Substitutions in a nanobody directed at a DUF4160 protein

The starting design was a 125-residue nanobody (VHH) modelled against a DUF4160 domain-containing protein from Cytophagales.

Target sequence: MPTVALLDGIKIEIFFRDHVPPHIHATSAEHEVLIVIEDGSIYEGSLPRKQLRIAVEYVQNNRTKLLDIWEKYNQK

Starting nanobody: QVQLVESGGGSVQAGGSLRLSCAASGQIDLILNMGWFRQAPGKEREGVAALWALSGRTYYADSVKGRFTVSLDNAKNTVYLQMNSLKPEDTALYYCAALVIVALDDDTYRNKKYWGQGTQVTVSA

Structure prediction before any mutation:
Amino acid sequence: MPTVALLDGIKIEIFFRDHVPPHIHATSAEHEVLIVIEDGSIYEGSLPRKQLRIAVEYVQNNRTKLLDIWEKYNQK
Amino acid sequence: QVQLVESGGGSVQAGGSLRLSCAASGQIDLILNMGWFRQAPGKEREGVAALWALSGRTYYADSVKGRFTVSLDNAKNTVYLQMNSLKPEDTALYYCAALVIVALDDDTYRNKKYWGQGTQVTVSA
């Protein structure tokens, strides 16, 4: 639920999900993509090309930070 | 379509060096990861080295750490594998692999994995 980052109008959030590898939600306007934290791959959804690149690059450059946050909010 | 073209394989005596190259071409929107696998006769394919294109994070198999170095030229979409202190047990067919994001149509992006055809590395005692 908490916003982890706001990047040029892209909101990065981490939510709980039971059957999905650690991931973030990137939202820009009415678009949403779920990105796997480990490698920056697309799990589900899409964003416009430029925003998608920004989100994927953020994930790859912040892998450890995002995994720590994900584990905090997804304690199992 | 995306194509991966390997080069740099060959024969060398133990202790020698080789440098493999793999150039990715075609309609690529974003490279996520590029790396090298190898397969010796009668053995399963194994990961050798990999590099995450945007962060620069690397992976190496224990058997090659300290001897092999992976690098990426983002401008050329080309991954390299510098192989030093080669041993006969490094003899294998080496494959380049890439995980990329491609456009399937105007509004749809997907992950795709591509493999090269392989390049032979032979290390004689």

Residues are numbered sequentially along each chain, not by an antibody scheme. All structures and binding effects were computed, and experiments might show otherwise.

The nanobody lay across a target helix and the loop preceding it. In CDR1, D29 formed a salt bridge with target R49, L30 rested on target R53 and V56, and L32 covered target G40 and S41. In CDR2, W52, L54 and S55 gathered around target Q60, while R57 paired with target E38. In CDR3, I101 and N111 met target I42, and Y109 lay against target R49 and L52. Each candidate was made from, and compared with, the best design so far, called the parent.

1. S55N/T108L was expected to reduce affinity sharply. Binder S55 had contacted target Q60 and N61, with a hydrogen bond from its backbone to Q60, whereas T108 had no consistent partner. The larger asparagine may have fitted poorly against the helix, but the candidate could not be placed reliably, leaving the cause open.

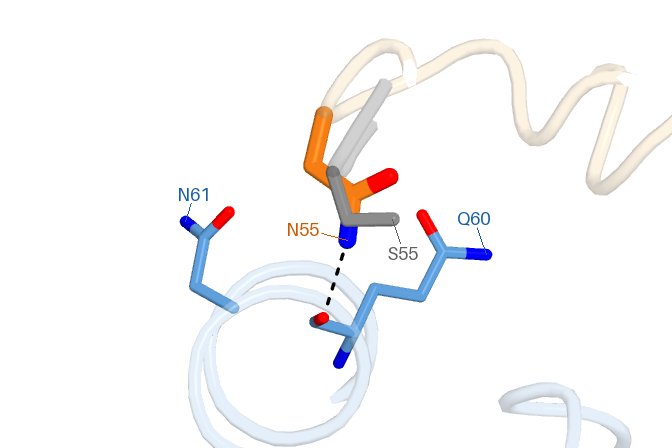
S55N beside target Q60 and N61, with the old side chain in gray, the new one in orange and target residues in blue. Throughout, dashed lines are the polar contacts of just the one model drawn; only those that persist from model to model count as bonds in the text.

2. For N33P/I101L/T108L, a large reduction in affinity was predicted. Of these binder residues, only I101 had steadily touched the target, at I42. Proline restricts the backbone and could have distorted CDR1, although no dependable structure emerged to separate the substitutions.

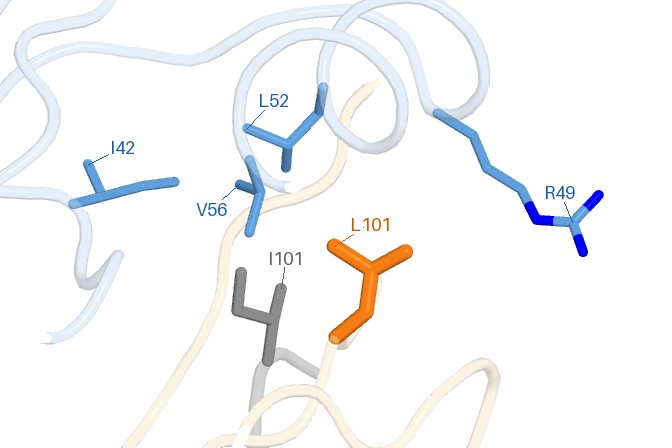
I101L with target I42, R49, L52 and V56.

3. S55G/L99N was expected to weaken binding greatly, and its placement was uncertain. Glycine removed a side chain lying against target Q60 and N61, and asparagine replaced a leucine that had grazed target D39. A looser CDR2 or poorer hydrophobic support for CDR3 could have been responsible.

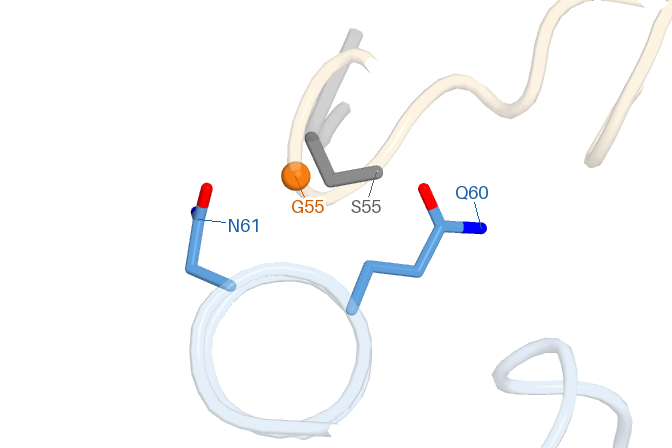
S55G superimposed on the parent's pose, near target Q60 and N61.

4. L30I/L54F was expected to enhance affinity and became the parent. Binder F54 kept the leucine's contacts with target V56, E57 and Q60, including the backbone hydrogen bond, and also reached target R53. Binder I30 stayed on target R53 while exchanging V56 for L52, and the backbone of binder Y109 gained a hydrogen bond to target S46. The broad aromatic ring plausibly covered the helix more fully, though neither substitution was tested alone.

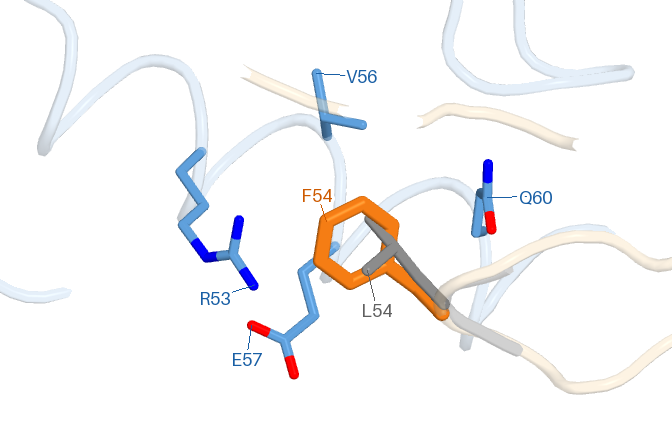
L54F against target R53, V56, E57 and Q60.

5. With F54N/Y109F/N111Y, expected affinity fell steeply. A small polar group replaced the ring on the helix, binder Y109 lost its hydroxyl near target R49 and L52, and a bulky ring replaced binder N111, which had hydrogen-bonded to the backbone of target I42. Any of these might have mattered, as the new contacts could not be established.

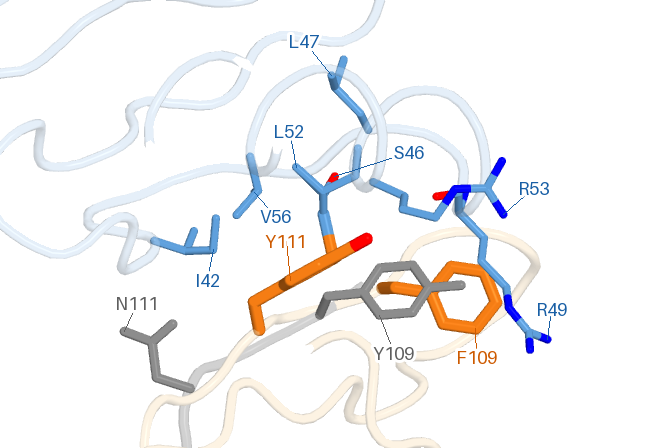
N111Y and Y109F among target I42, S46, L47, R49, L52, R53 and V56.

6. A53V/F54V/S55T was predicted to reduce affinity severely. It put consecutive β-branched residues into the CDR2 segment facing target Q60. These restrict backbone shape and may have disturbed the hydrogen bonds from binder positions 54 and 55, while valine offered less surface than phenylalanine. The complex was too uncertain to confirm this.

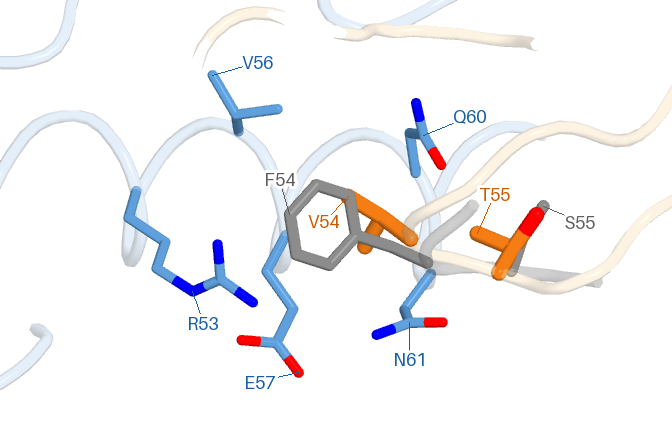
F54V and S55T overlaid on the parent's pose, with target R53, V56, E57, Q60 and N61.

7. F54L/S55N lowered the expected affinity. Binder L54 retained target V56, E57 and Q60 but no longer reached R53. Binder N55 touched target N61 and bonded to the backbone of Q60, replacing the bond made by the serine's own backbone. Reduced helix coverage and altered hydrogen bonding were both plausible costs.

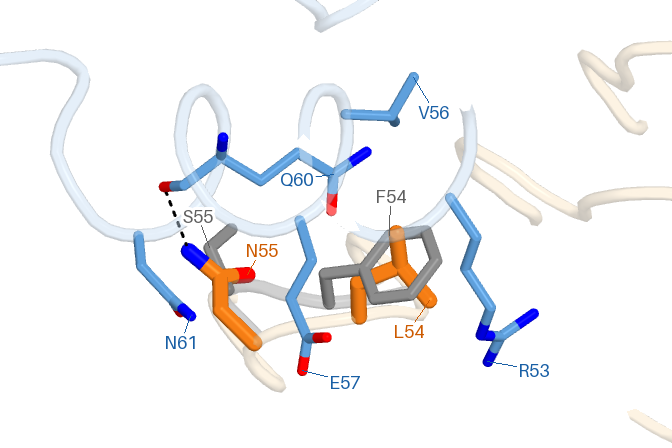
F54L and S55N alongside target R53, V56, E57, Q60 and N61.

8. I101L/T108L/K113R enhanced the predicted affinity, and all three substitutions were carried forward. Binder L101 kept target I42 and added L52, suggesting that leucine better bridged these hydrophobic residues of the loop and helix. L108, like the threonine, only brushed target S46, and position 113 still had no regular partner. Elsewhere, binder L32 gained target V56, and D107 settled against target H31 and P48. Since I101L/T108L also appeared in candidate 2, that loss probably reflected N33P, although a benefit from K113R could not be excluded.

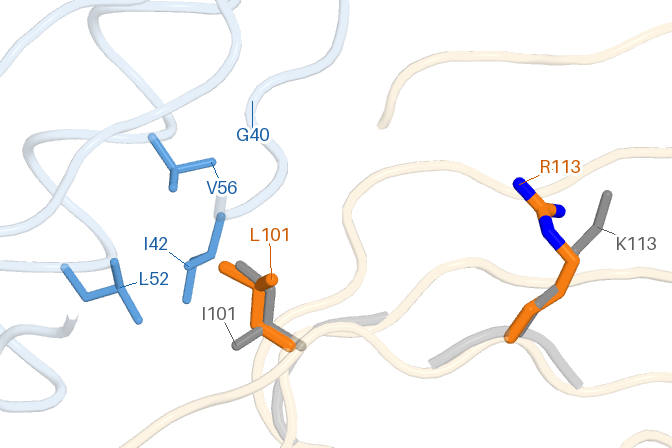
I101L and K113R, shown with target G40, I42, L52 and V56.

9. I30W/L32Y was expected to reduce affinity substantially. Binder I30 had fitted against target L52 and R53, and L32 against target G40, S41 and V56. No trustworthy arrangement was obtained, but large aromatic rings may have overfilled spaces suited to aliphatic side chains.

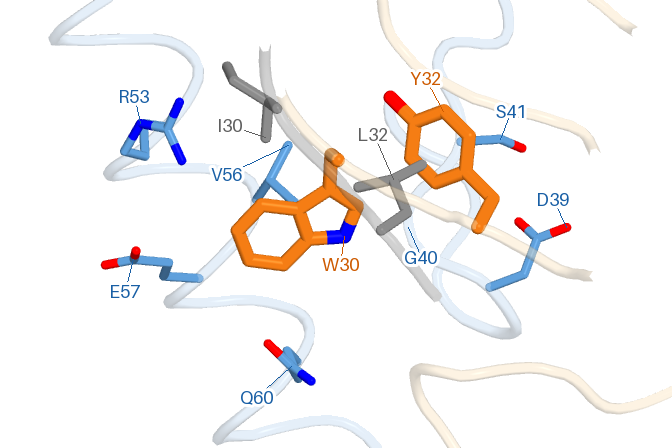
L32Y and I30W near target D39, G40, S41, R53, V56, E57 and Q60.

10. S55N/R110T brought a large predicted loss of affinity, and the nanobody shifted. Binder N55 left target Q60 and bonded to N61, while T110 lost the arginine's hydrogen bond to the backbone of target G45. Binder Y59, L99 and L101 picked up contacts, but CDR1 lost interactions with target R49, L52 and G40. The new arrangement apparently did not compensate for the anchors given up.

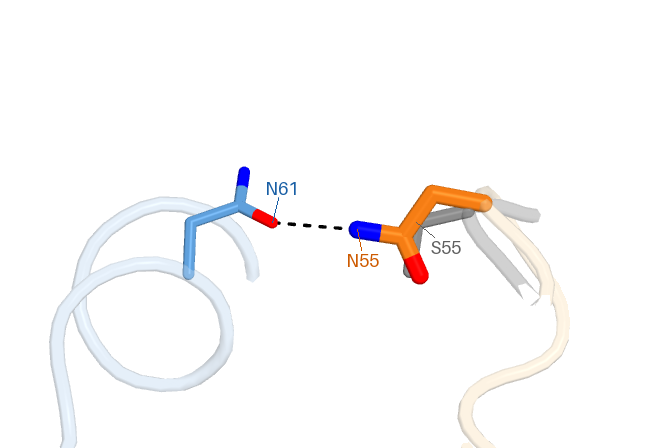
S55N near target N61, with the parent superimposed on the new pose.

11. Lower affinity was expected for L32I/F54L/S55N. Binder I32 lost target V56 and the backbone hydrogen bond to Q60, L54 lost target R53, and the D29 backbone released target R49. New hydrogen bonds from binder N55 and W52 to the target backbone seemingly failed to offset this looser hold on the helix.

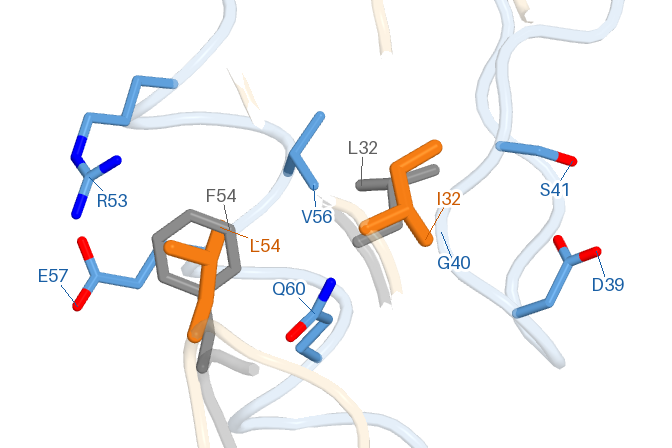
F54L and L32I with target D39, G40, S41, R53, V56, E57 and Q60.

12. F54V/L99T was expected to reduce affinity greatly. Binder V54 held target E57 and Q60 but reached neither R53 nor V56, and L32 also lost target V56. T99 gave up only marginal contacts with target D39 and S41. Together with the leucine candidates, this suggested that shrinking position 54 progressively uncovered the helix.

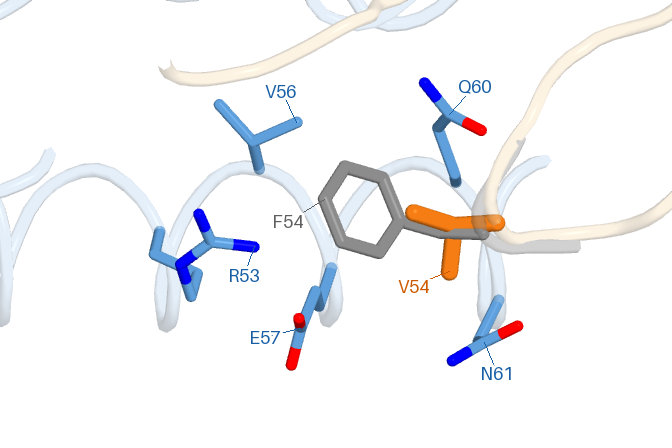
F54V facing target R53, V56, E57, Q60 and N61.

13. Predicted affinity dropped sharply with A53D/D106Y/N111Y, and the binding geometry was unresolved. Binder A53 and D106 had been peripheral, whereas N111 had bonded to the backbone of target I42. As in candidate 5, tyrosine may have broken that bond, though the new charge near target Q60 or the charge removed near target R49 could also have contributed.

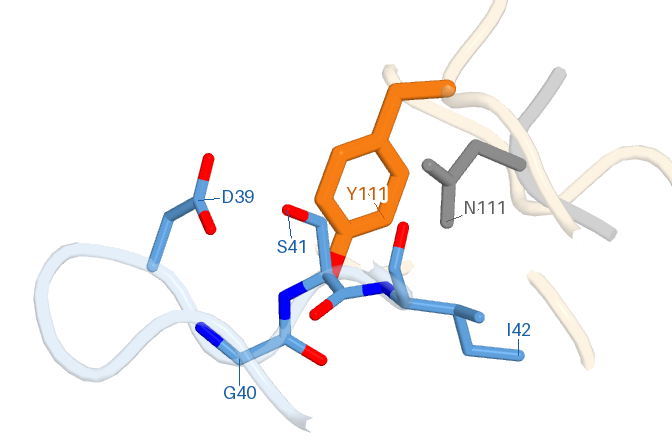
N111Y placed on the parent's pose, beside target D39, G40, S41 and I42.

14. I30M/R57Y was expected to leave affinity about unchanged, so the parent was retained. Flexible, hydrophobic M30 preserved the contacts with target L52 and R53. Binder Y57 lost the salt bridge and hydrogen bond with target E38, but the substitution also removed a positive charge close to target R63. That relief, with a new bond from binder W52 to the E38 backbone, may have balanced the loss.

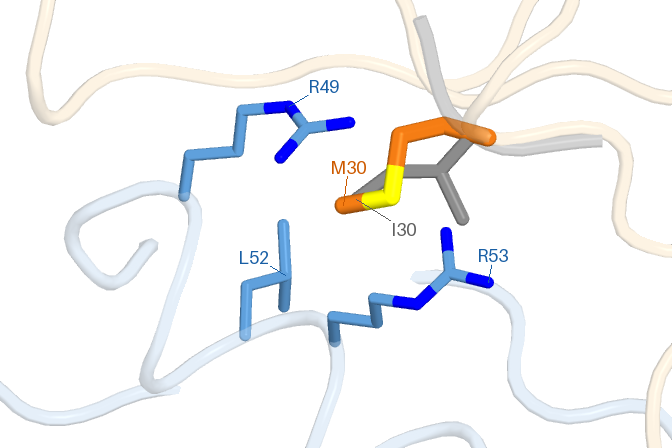
I30M next to target R49, L52 and R53.

15. A major reduction in affinity was predicted for L101F/D106M/D107T. Phenylalanine may have been too bulky between target I42 and L52. The candidate also removed negative charge from CDR3, where D106 had skirted target P48 and R49 and D107 had engaged target H31, S46 and P48. Without a reliable complex, these explanations remained tentative.

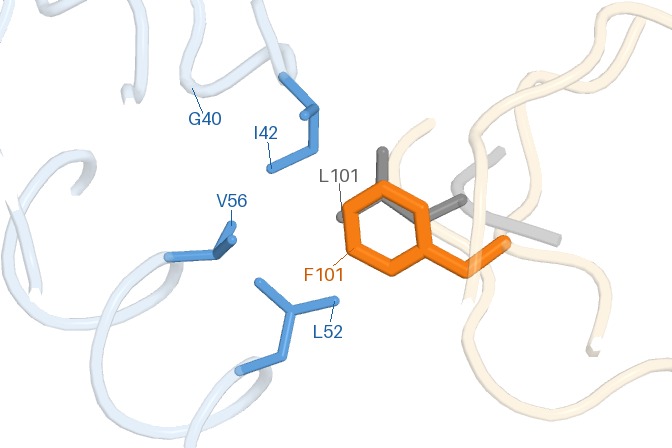
L101F among target G40, I42, L52 and V56.

16. I30L/S55T was expected to reduce affinity strongly. Binder L30 kept target R53 but lost L52, and T55 touched target Q60 and N61 without the backbone hydrogen bond. Binder W52 also left target Q60, and R57 lost its salt bridge to target E38. Conservative substitutions thus appeared able to unsettle neighboring contacts.

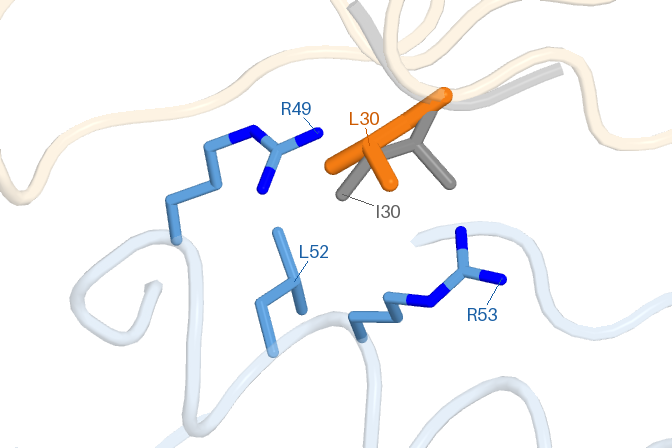
I30L beside target R49, L52 and R53.

17. I30T/S55D/L101Q gave a far lower expected affinity and could not be positioned with confidence. Binder I30 and L101 had both supplied hydrophobic contact with target L52, which polar replacements probably served poorly. D55 additionally introduced a charge where serine had lain against target Q60.

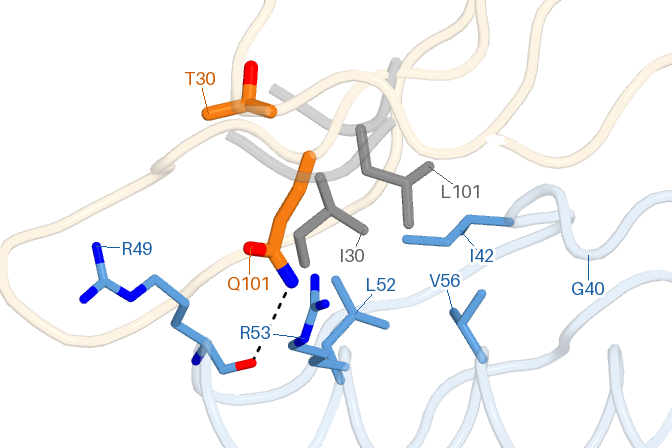
L101Q and I30T with target G40, I42, R49, L52, R53 and V56.

18. L32S/S55E was expected to reduce affinity by a wide margin. Serine was probably too short and polar to replace binder L32 across target G40, S41 and V56, while glutamate added length and charge beside target Q60. The resulting contacts could not be assigned.

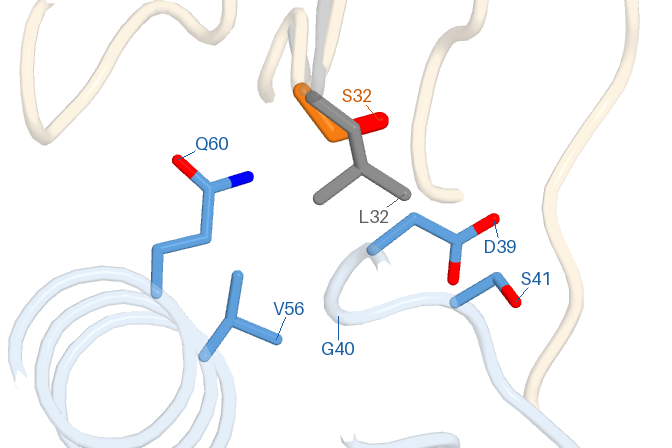
L32S overlaid on the parent's pose, near target D39, G40, S41, V56 and Q60.

The best design overall was candidate 8, carrying L30I/L54F/I101L/T108L/K113R. These substitutions were expected to enhance affinity greatly over the start, and the interface was predicted with moderate confidence.

Final nanobody: QVQLVESGGGSVQAGGSLRLSCAASGQIDIILNMGWFRQAPGKEREGVAALWAFSGRTYYADSVKGRFTVSLDNAKNTVYLQMNSLKPEDTALYYCAALVLVALDDDLYRNKRYWGQGTQVTVSA

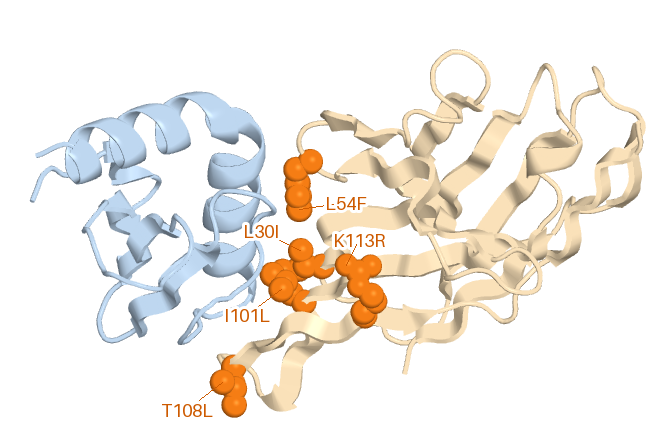
The final complex, with the target in pale blue, the binder in pale orange and side chains differing from the start as orange spheres.

The predictions favored closely fitted hydrophobic coverage of the target's helix and adjoining loop, although substitutions always came in groups, so individual preferences were inferred. On the binder, this meant phenylalanine at 54 across target R53, V56, E57 and Q60; leucine at 32 spanning target G40, S41 and V56; leucine at 101 bridging target I42 and L52; and isoleucine, or possibly methionine, at 30 against target L52 and R53.

The favored designs also preserved hydrogen bonds. The backbones of binder L32, F54 and S55 converged on target Q60, and every candidate that replaced the small serine fared worse. In the final design, binder R110 and N111 held the target backbone at G45 and I42, while the backbones of D107 and Y109 engaged target S46. Binder position 57 appeared more permissive, and contacts offered no clear role for L108 or R113. The predictions argued against smaller or polar residues at the hydrophobic positions, aromatic bulk at 30, 32, 101 or 111, and changes likely to reshape the CDR1 or CDR2 backbone around target Q60.